Side-chain changes in a minibinder against a bacterial acylphosphatase

The target was a bacterial acylphosphatase, a small enzyme that hydrolyzes acyl phosphates.

Target sequence: MDIVTDPLIARRVWISGTVQGVGFRYWTEKEAIRLGVGGTVRNLFDQRVEAEFEGPPEAVDSLTEWLRHGPPSARVSGIEVEEREPRGMTRFSAQ

Starting binder, 77 residues: DLLSYNNAENFRSSDKFLNSIKNFKGLYVKIKEYKGSKHYKYVLKLPAKDGDRKIRAEFFFETLKEAEELKKYVLKR

Computed backbone of the complex, before any changes:
Amino acid sequence: MDIVTDPLIARRVWISGTVQGVGFRYWTEKEAIRLGVGGTVRNLFDQRVEAEFEGPPEAVDSLTEWLRHGPPSARVSGIEVEEREPRGMTRFSAQ
Amino acid sequence: DLLSYNNAENFRSSDKFLNSIKNFKGLYVKIKEYKGSKHYKYVLKLPAKDGDRKIRAEFFFETLKEAEELKKYVLKR
Repeated sequence: MDIVTDPLIARRVWISGTVQGVGFRYWTEKEAIRLGVGGTVRNLFDQRVEAEFEGPPEAVDSLTEWLRHGPPSARVSGIEVEEREPRGMTRFSAQ
Repeated sequence: DLLSYNNAENFRSSDKFLNSIKNFKGLYVKIKEYKGSKHYKYVLKLPAKDGDRKIRAEFFFETLKEAEELKKYVLKR
């Protein structure tokens, strides 16, 4: 019946700055769940945070914009965004 | 802060991306005032490839001088 669905887009995002140990993963997960975005967020060995996520374009754009700022205790000094193909990530987890 | 772009040595954590844009002529490499933070006043915007208007990376700075230093680094590679 419904063969028309919202298109999905996916992104992989790297966040630089004072972004580990400041609740970044926790608050990213909360924001992603609020927006209905599936994916993951994790700390990288090089002190960055990496998020991979997918969903409707508006939701993905909103999460990307939120990541530019992060939670209040973070200081985001840079963001890199790579467009990806959706992979069927329906849940969001902090890793 | 190891990832602060106020220090050129901390910039190395982003070298993988910057190496992918080696030999840029710098079309659409732009510094703009940034209104999204009380701490950072300038953003350097980098496209995915030379001549591409789509922005792939953004770096935030307190001062124009810092942003210009990174821009010079990117364009002189």

The site comprised the target's strand from V76 to E83, the preceding loop residues A74 and R75, and helix residues R68 and H69. The binder's third strand paired with the target strand through backbone hydrogen bonds. All structures and effects here came from a prediction model, and no binding was measured. Each variant was built on and compared with the baseline, the best design up to that point.

The first variant was H39→F/I55→V. The binder's loop residue H39 had hydrogen bonded to and rested against target R75, while I55, in the third strand, had no steady contact. The pair was predicted to be beneficial and became the baseline. F39 kept the packing without the hydrogen bond, and V55 lay against target E82. Binder S13 also reached target R48, and binder S14 hydrogen bonded to target E80. A phenyl ring can lie along an arginine and valine suits strands, so either change could have helped.

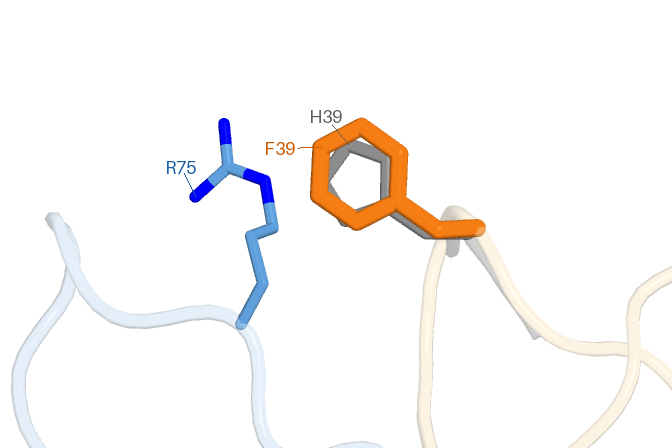
H39→F beside target R75, with the old side chain gray, the new one orange and the target's residues blue. Each close-up shows one of several predicted models, with close polar atoms joined by dashes; some don't hold up in repeat predictions, and the text doesn't count them.

In R53→A/F60→E, both changes fell in the third strand. R53 had formed a salt bridge with target E82, and F60 had covered target V76, S77 and G78 while pairing its backbone with S77. Predicted affinity was far lower. No reliable pose emerged, but removing a salt bridge and putting a charge where a ring had covered the target strand were both plausible costs.

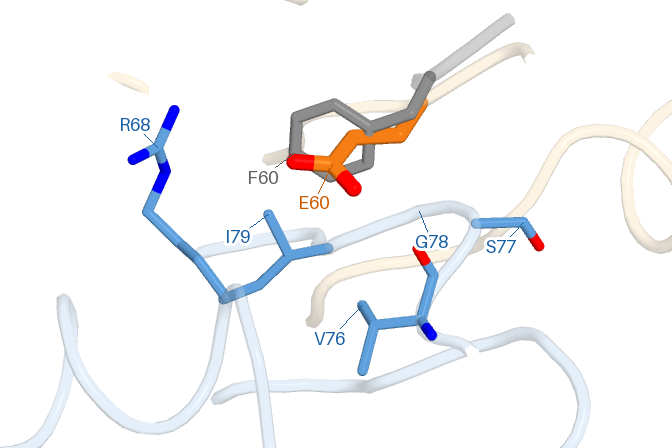
F60→E laid onto the earlier design's pose, with target R68, V76, S77, G78 and I79.

Next came S13→D/Y34→T/F39→M. S13, in the first helix, had touched target R48, loop residue Y34 had grazed target R68 and H69, and F39 had leaned on target R75. The combination was predicted to be strongly deleterious. M39 still met R75, but D13 and T34 had no steady partners. The pose shifted, binder S14 and F17 lost target E80, and binder R56 came near the like-charged target R68. Losing two aromatic rings may have loosened the fit.

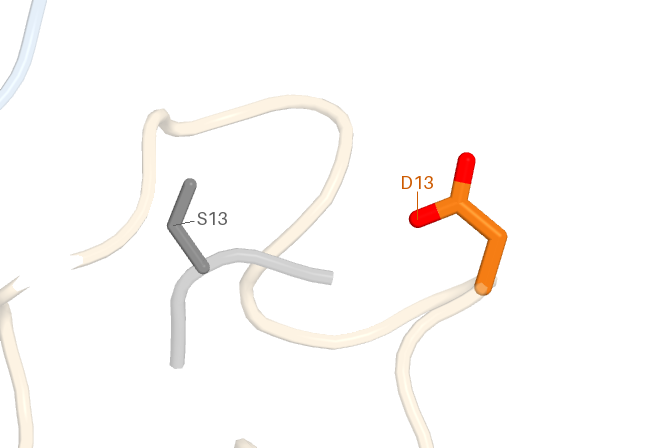
S13→D with the old binder laid onto the new pose, and no target residue close enough to be drawn.

F39→Y/E58→Q/F59→W altered the ring on target R75 and two third-strand residues. E58 had a salt bridge to target R68, plus packing and backbone pairing with target I79, while F59 only brushed target S77, G78 and E80. Predicted affinity fell steeply, and the model could not place the binder with confidence. Glutamine cannot form that salt bridge, which made it a reasonable suspect, though both enlarged rings came with it.

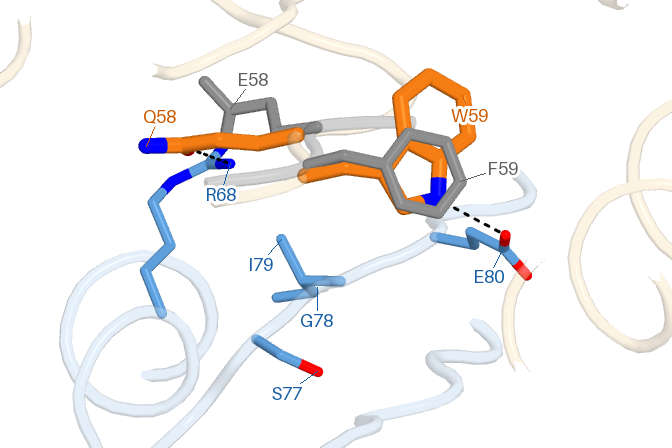
E58→Q and F59→W with target R68, S77, G78, I79 and E80.

In S14→D/Y34→F/A57→M, the binder's helix residue S14 had hydrogen bonded to target E80, Y34 had lightly touched target R68 and H69, and strand residue A57 had sat against E80. This variant was predicted to be deleterious. F34 packed on R68 and H69, and M57 on E80, but the pose moved and both D14 and binder F17 were left without the E80 contact. Aspartate was probably a poor replacement for a hydrogen bond donor facing a glutamate, and methionine may have crowded the same spot.

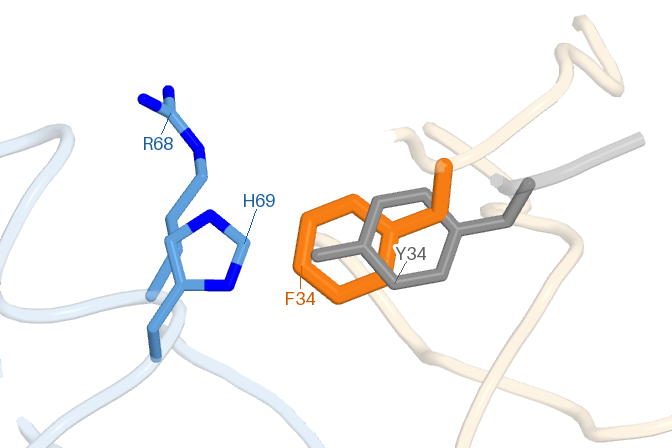
Y34→F with target R68 and H69.

F17→H/F39→W replaced two rings, F17 of the first helix lying on target E80 and F39 on target R75. Predicted affinity was lower. H17 hydrogen bonded to E80 and W39 still covered R75, while binder S13 lost target R48. The contacts did not clearly explain the decline.

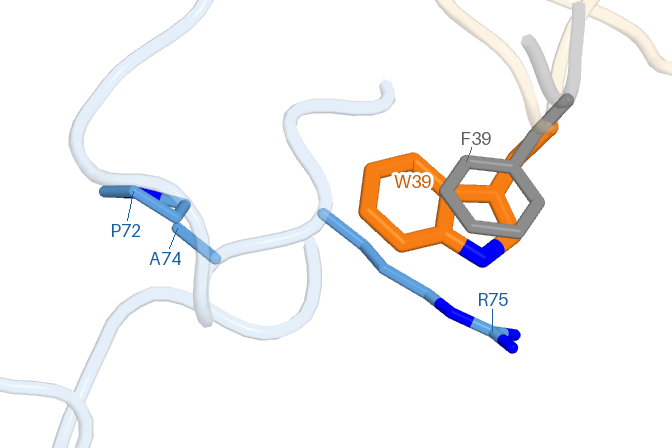
F39→W with target P72, A74 and R75.

The variant L3→A/N6→E/R56→S changed two first-helix residues without steady contacts, along with one in the third strand. R56 had backbone pairing and packing with target V81 and a salt bridge with target E83, but also sat near target R11. The set was predicted to be strongly beneficial and became the baseline. A3 made no steady contact, E6 formed a salt bridge with target R75, and S56 kept only the backbone bond. Binder K16 paired with target D46, though near target R48, and the contacts of binder S13 and S14 disappeared. The likely gains were an acid for R75 and relief of repulsion with R11, in unknown shares.

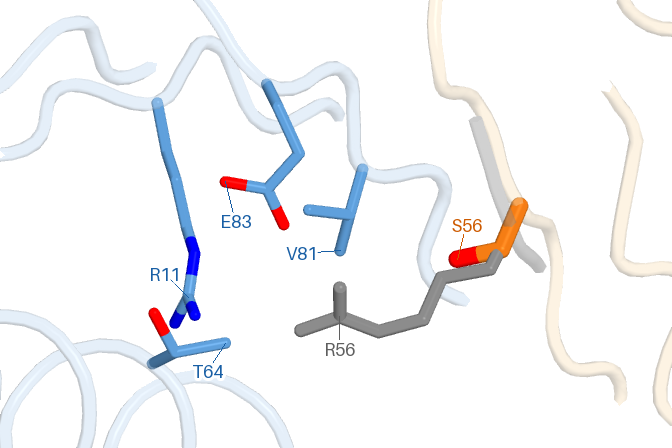
R56→S with target R11, T64, V81 and E83.

K16→I/V55→W/S56→R followed. K16 had bridged to target D46 while near target R48, V55 had rested on target E82, and S56 had paired its backbone with target V81. The predicted effect was severely deleterious. I16 lost the salt bridge, W55 spread over target W14, E80 and E82, and R56 regained target E83 along with its closeness to target R11. The result fitted the idea that arginine was unwelcome there, although the lost salt bridge or the bulky tryptophan could also have been responsible.

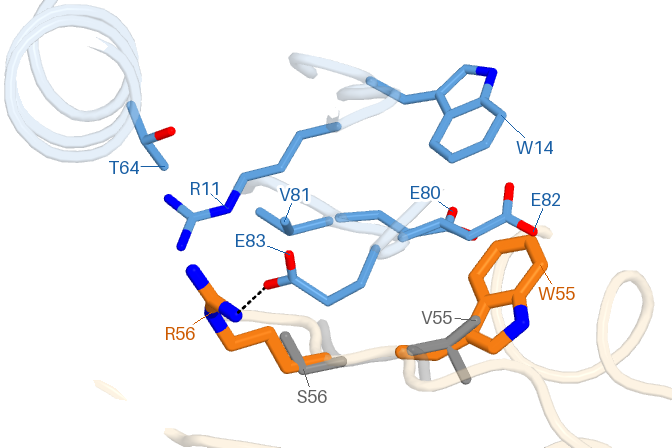
S56→R and V55→W with target R11, W14, T64, E80, V81, E82 and E83.

For E9→R/Y40→R/R53→L, the old contacts were a glancing one from helix residue E9 to target G17, packing of loop residue Y40 on target S77, and the R53 salt bridge to target E82. Predicted affinity dropped sharply. R9 had no steady contact, R40 hydrogen bonded to the backbone of target R68 and V76, and L53 hardly reached E82. The salt bridges from binder E6 and K16 also vanished. Extra positive charge facing an arginine-bearing site, together with three lost ion pairs, probably outweighed the new hydrogen bonds.

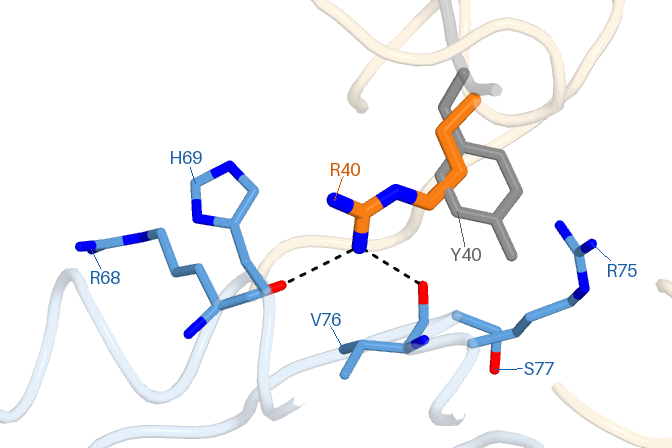
Y40→R with target R68, H69, R75, V76 and S77.

F39→D/V55→N changed the residues lying on target R75 and E82, respectively. With these, predicted affinity was much lower, and no dependable pose was found. Although aspartate complements arginine in charge, it lacks a ring's broad surface, and asparagine favors strands less than valine does. Either could have mattered.

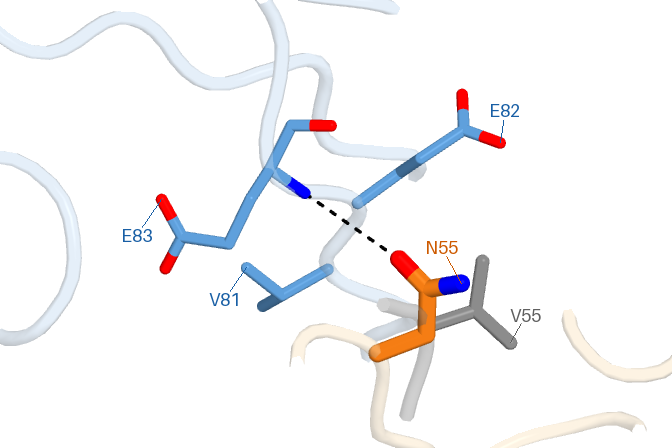
V55→N with target V81, E82 and E83.

In F17→M/F59→W, F17 had packed against target E80, and F59 had just skimmed target S77 and G78. The pair was predicted to be deleterious. M17 stayed on E80, W59 remained marginal despite its size, and binder Y40 added contact with target R75. No lost contact accounted for the outcome.

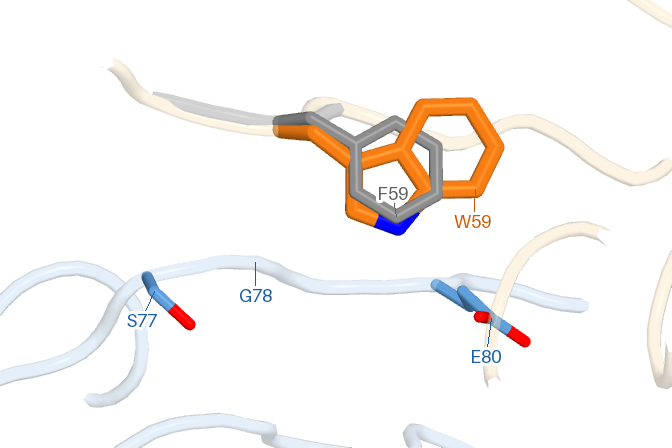
F59→W with target S77, G78 and E80.

S4→D/Y5→R involved two residues at the start of the first helix, neither in steady contact with the target. Predicted affinity was higher, and this became the baseline. The new residues made no steady contact either, but binder E6 now packed on target R75 and S77, and binder Y40 hydrogen bonded to R75. The effect was presumably indirect, perhaps through better seating of the helix, whose first turn tends to welcome aspartate.

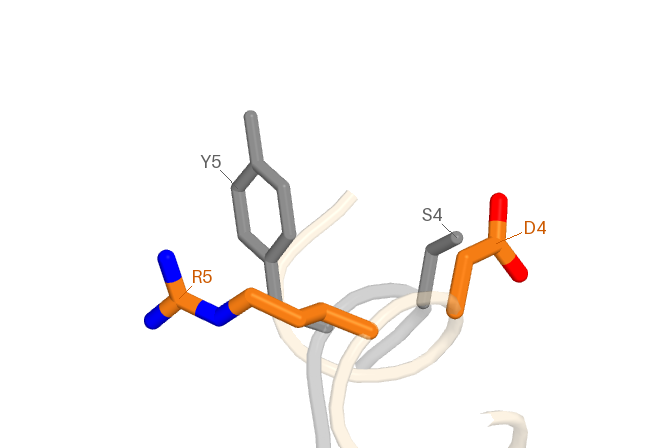
S4→D and Y5→R, with no target residue close enough to be drawn.

K54→R/A57→I/E69→K came next. Strand residue K54 had packing and backbone pairing with target E83, A57 had only grazed target I79 and E80, and E69, in the binder's second helix, had no steady contact. The variant was predicted to be highly deleterious. R54 kept only the backbone pairing, and I57 pressed on E80. Binder L2 and E6 both lost target R75, suggesting that the first helix had been displaced.

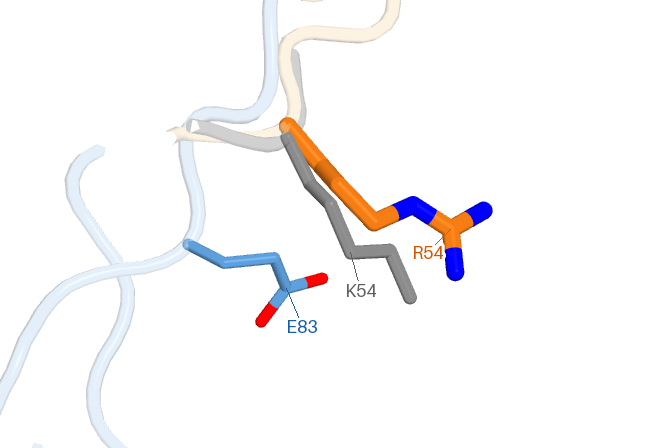
K54→R with target E83, in the three-change variant.

K54→R/A57→I made the same changes to the residues at target E83 and near target I79 and E80, leaving binder E69 alone. Predicted affinity was again far lower, so the charge reversal was not needed for the loss. R54 kept both kinds of contact with E83 and I57 lay on E80, but binder E6 no longer packed on target R75 and S77. Added bulk in the strand may have disturbed the helix.

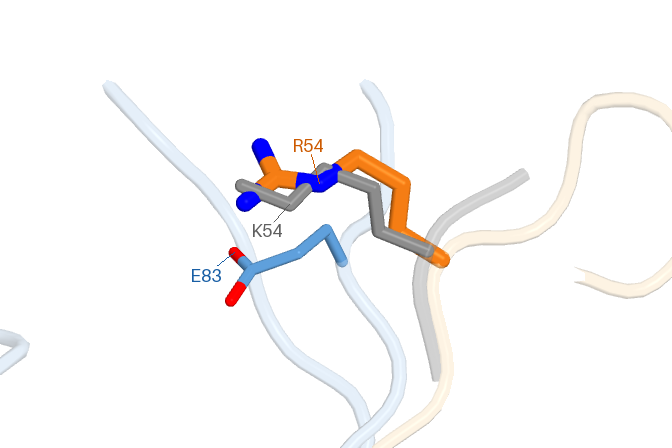
K54→R with target E83, in the two-change variant.

In K35→S/K41→R, loop residue K35 had faintly touched target H69, and K41, in the second strand, had no steady contact. This pair was predicted to be strongly deleterious, and it gave no trustworthy pose. Such sparse contacts offered no explanation, though an effect on the intervening binder loop was possible.

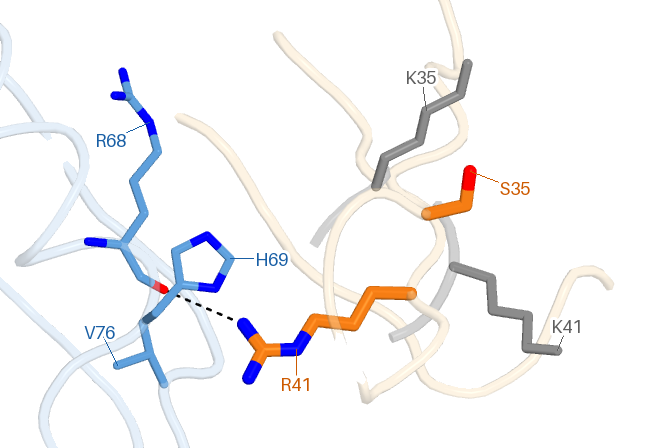
K41→R and K35→S with target R68, H69 and V76.

S13→L/A57→I combined a helix position that by now had no steady contact with the alanine grazing target I79 and E80. Predicted affinity was much lower. L13 found no partner, I57 packed on E80, the pose shifted, and binder L2 and E6 came away from target R75. All three variants containing I57 had weakened the contacts of E6, making isoleucine the likely common cause, although it was never tested alone.

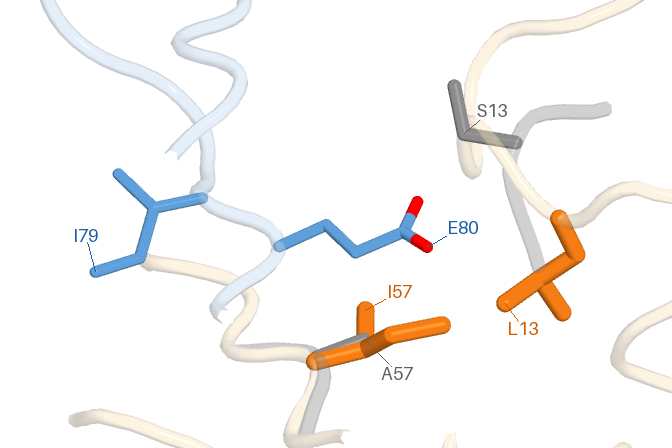
A57→I and S13→L with target I79 and E80.

The best design overall was the baseline reached with S4→D/Y5→R, which also carried H39→F/I55→V and L3→A/N6→E/R56→S. Its predicted affinity was far higher than the starting binder's, and its interface was modelled with confidence.

Final sequence: DLADRENAENFRSSDKFLNSIKNFKGLYVKIKEYKGSKFYKYVLKLPAKDGDRKVSAEFFFETLKEAEELKKYVLKR

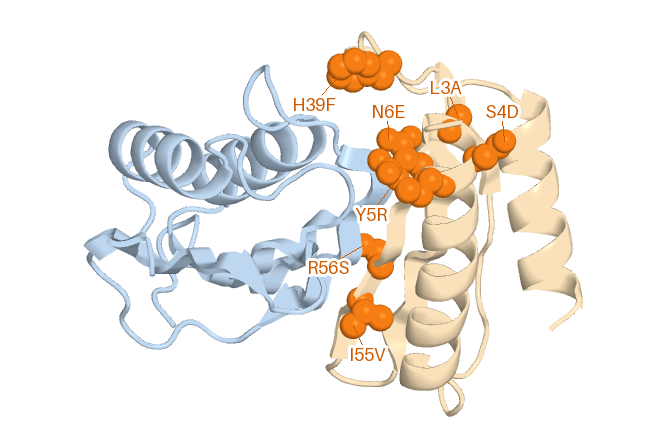
The whole final complex, with the target pale blue, the binder pale orange and side chains that differ from the start as orange spheres.

The predictions favored a binder that paired its backbone with target S77, I79, V81 and E83, here through F60, E58, S56 and K54. Along that strand, the preferred design had a phenyl ring at 60 covering target R68 and V76 through I79, an acid at 58 for R68, and an arginine at 53 and a compact valine at 55 for target E82. Small residues did best at binder 56 and 57. Target R75 was the other focus, with salt bridges from binder E6 and E62, packing from L2 and F39, and packing and a hydrogen bond from Y40. Binder F17 covered target E80, while Y34 and the G36 backbone hydrogen bonded to target H69.

Since changes always came in groups, these preferences remained inferences. The predictions argued against bulk at binder positions 55, 57 and 59, positive charge near the target's arginines, replacing the phenylalanines at 17, 39 and 60, and giving up the salt bridges at 53 and 58. Added contacts were generally not favored when they came at the cost of the hold on target R75.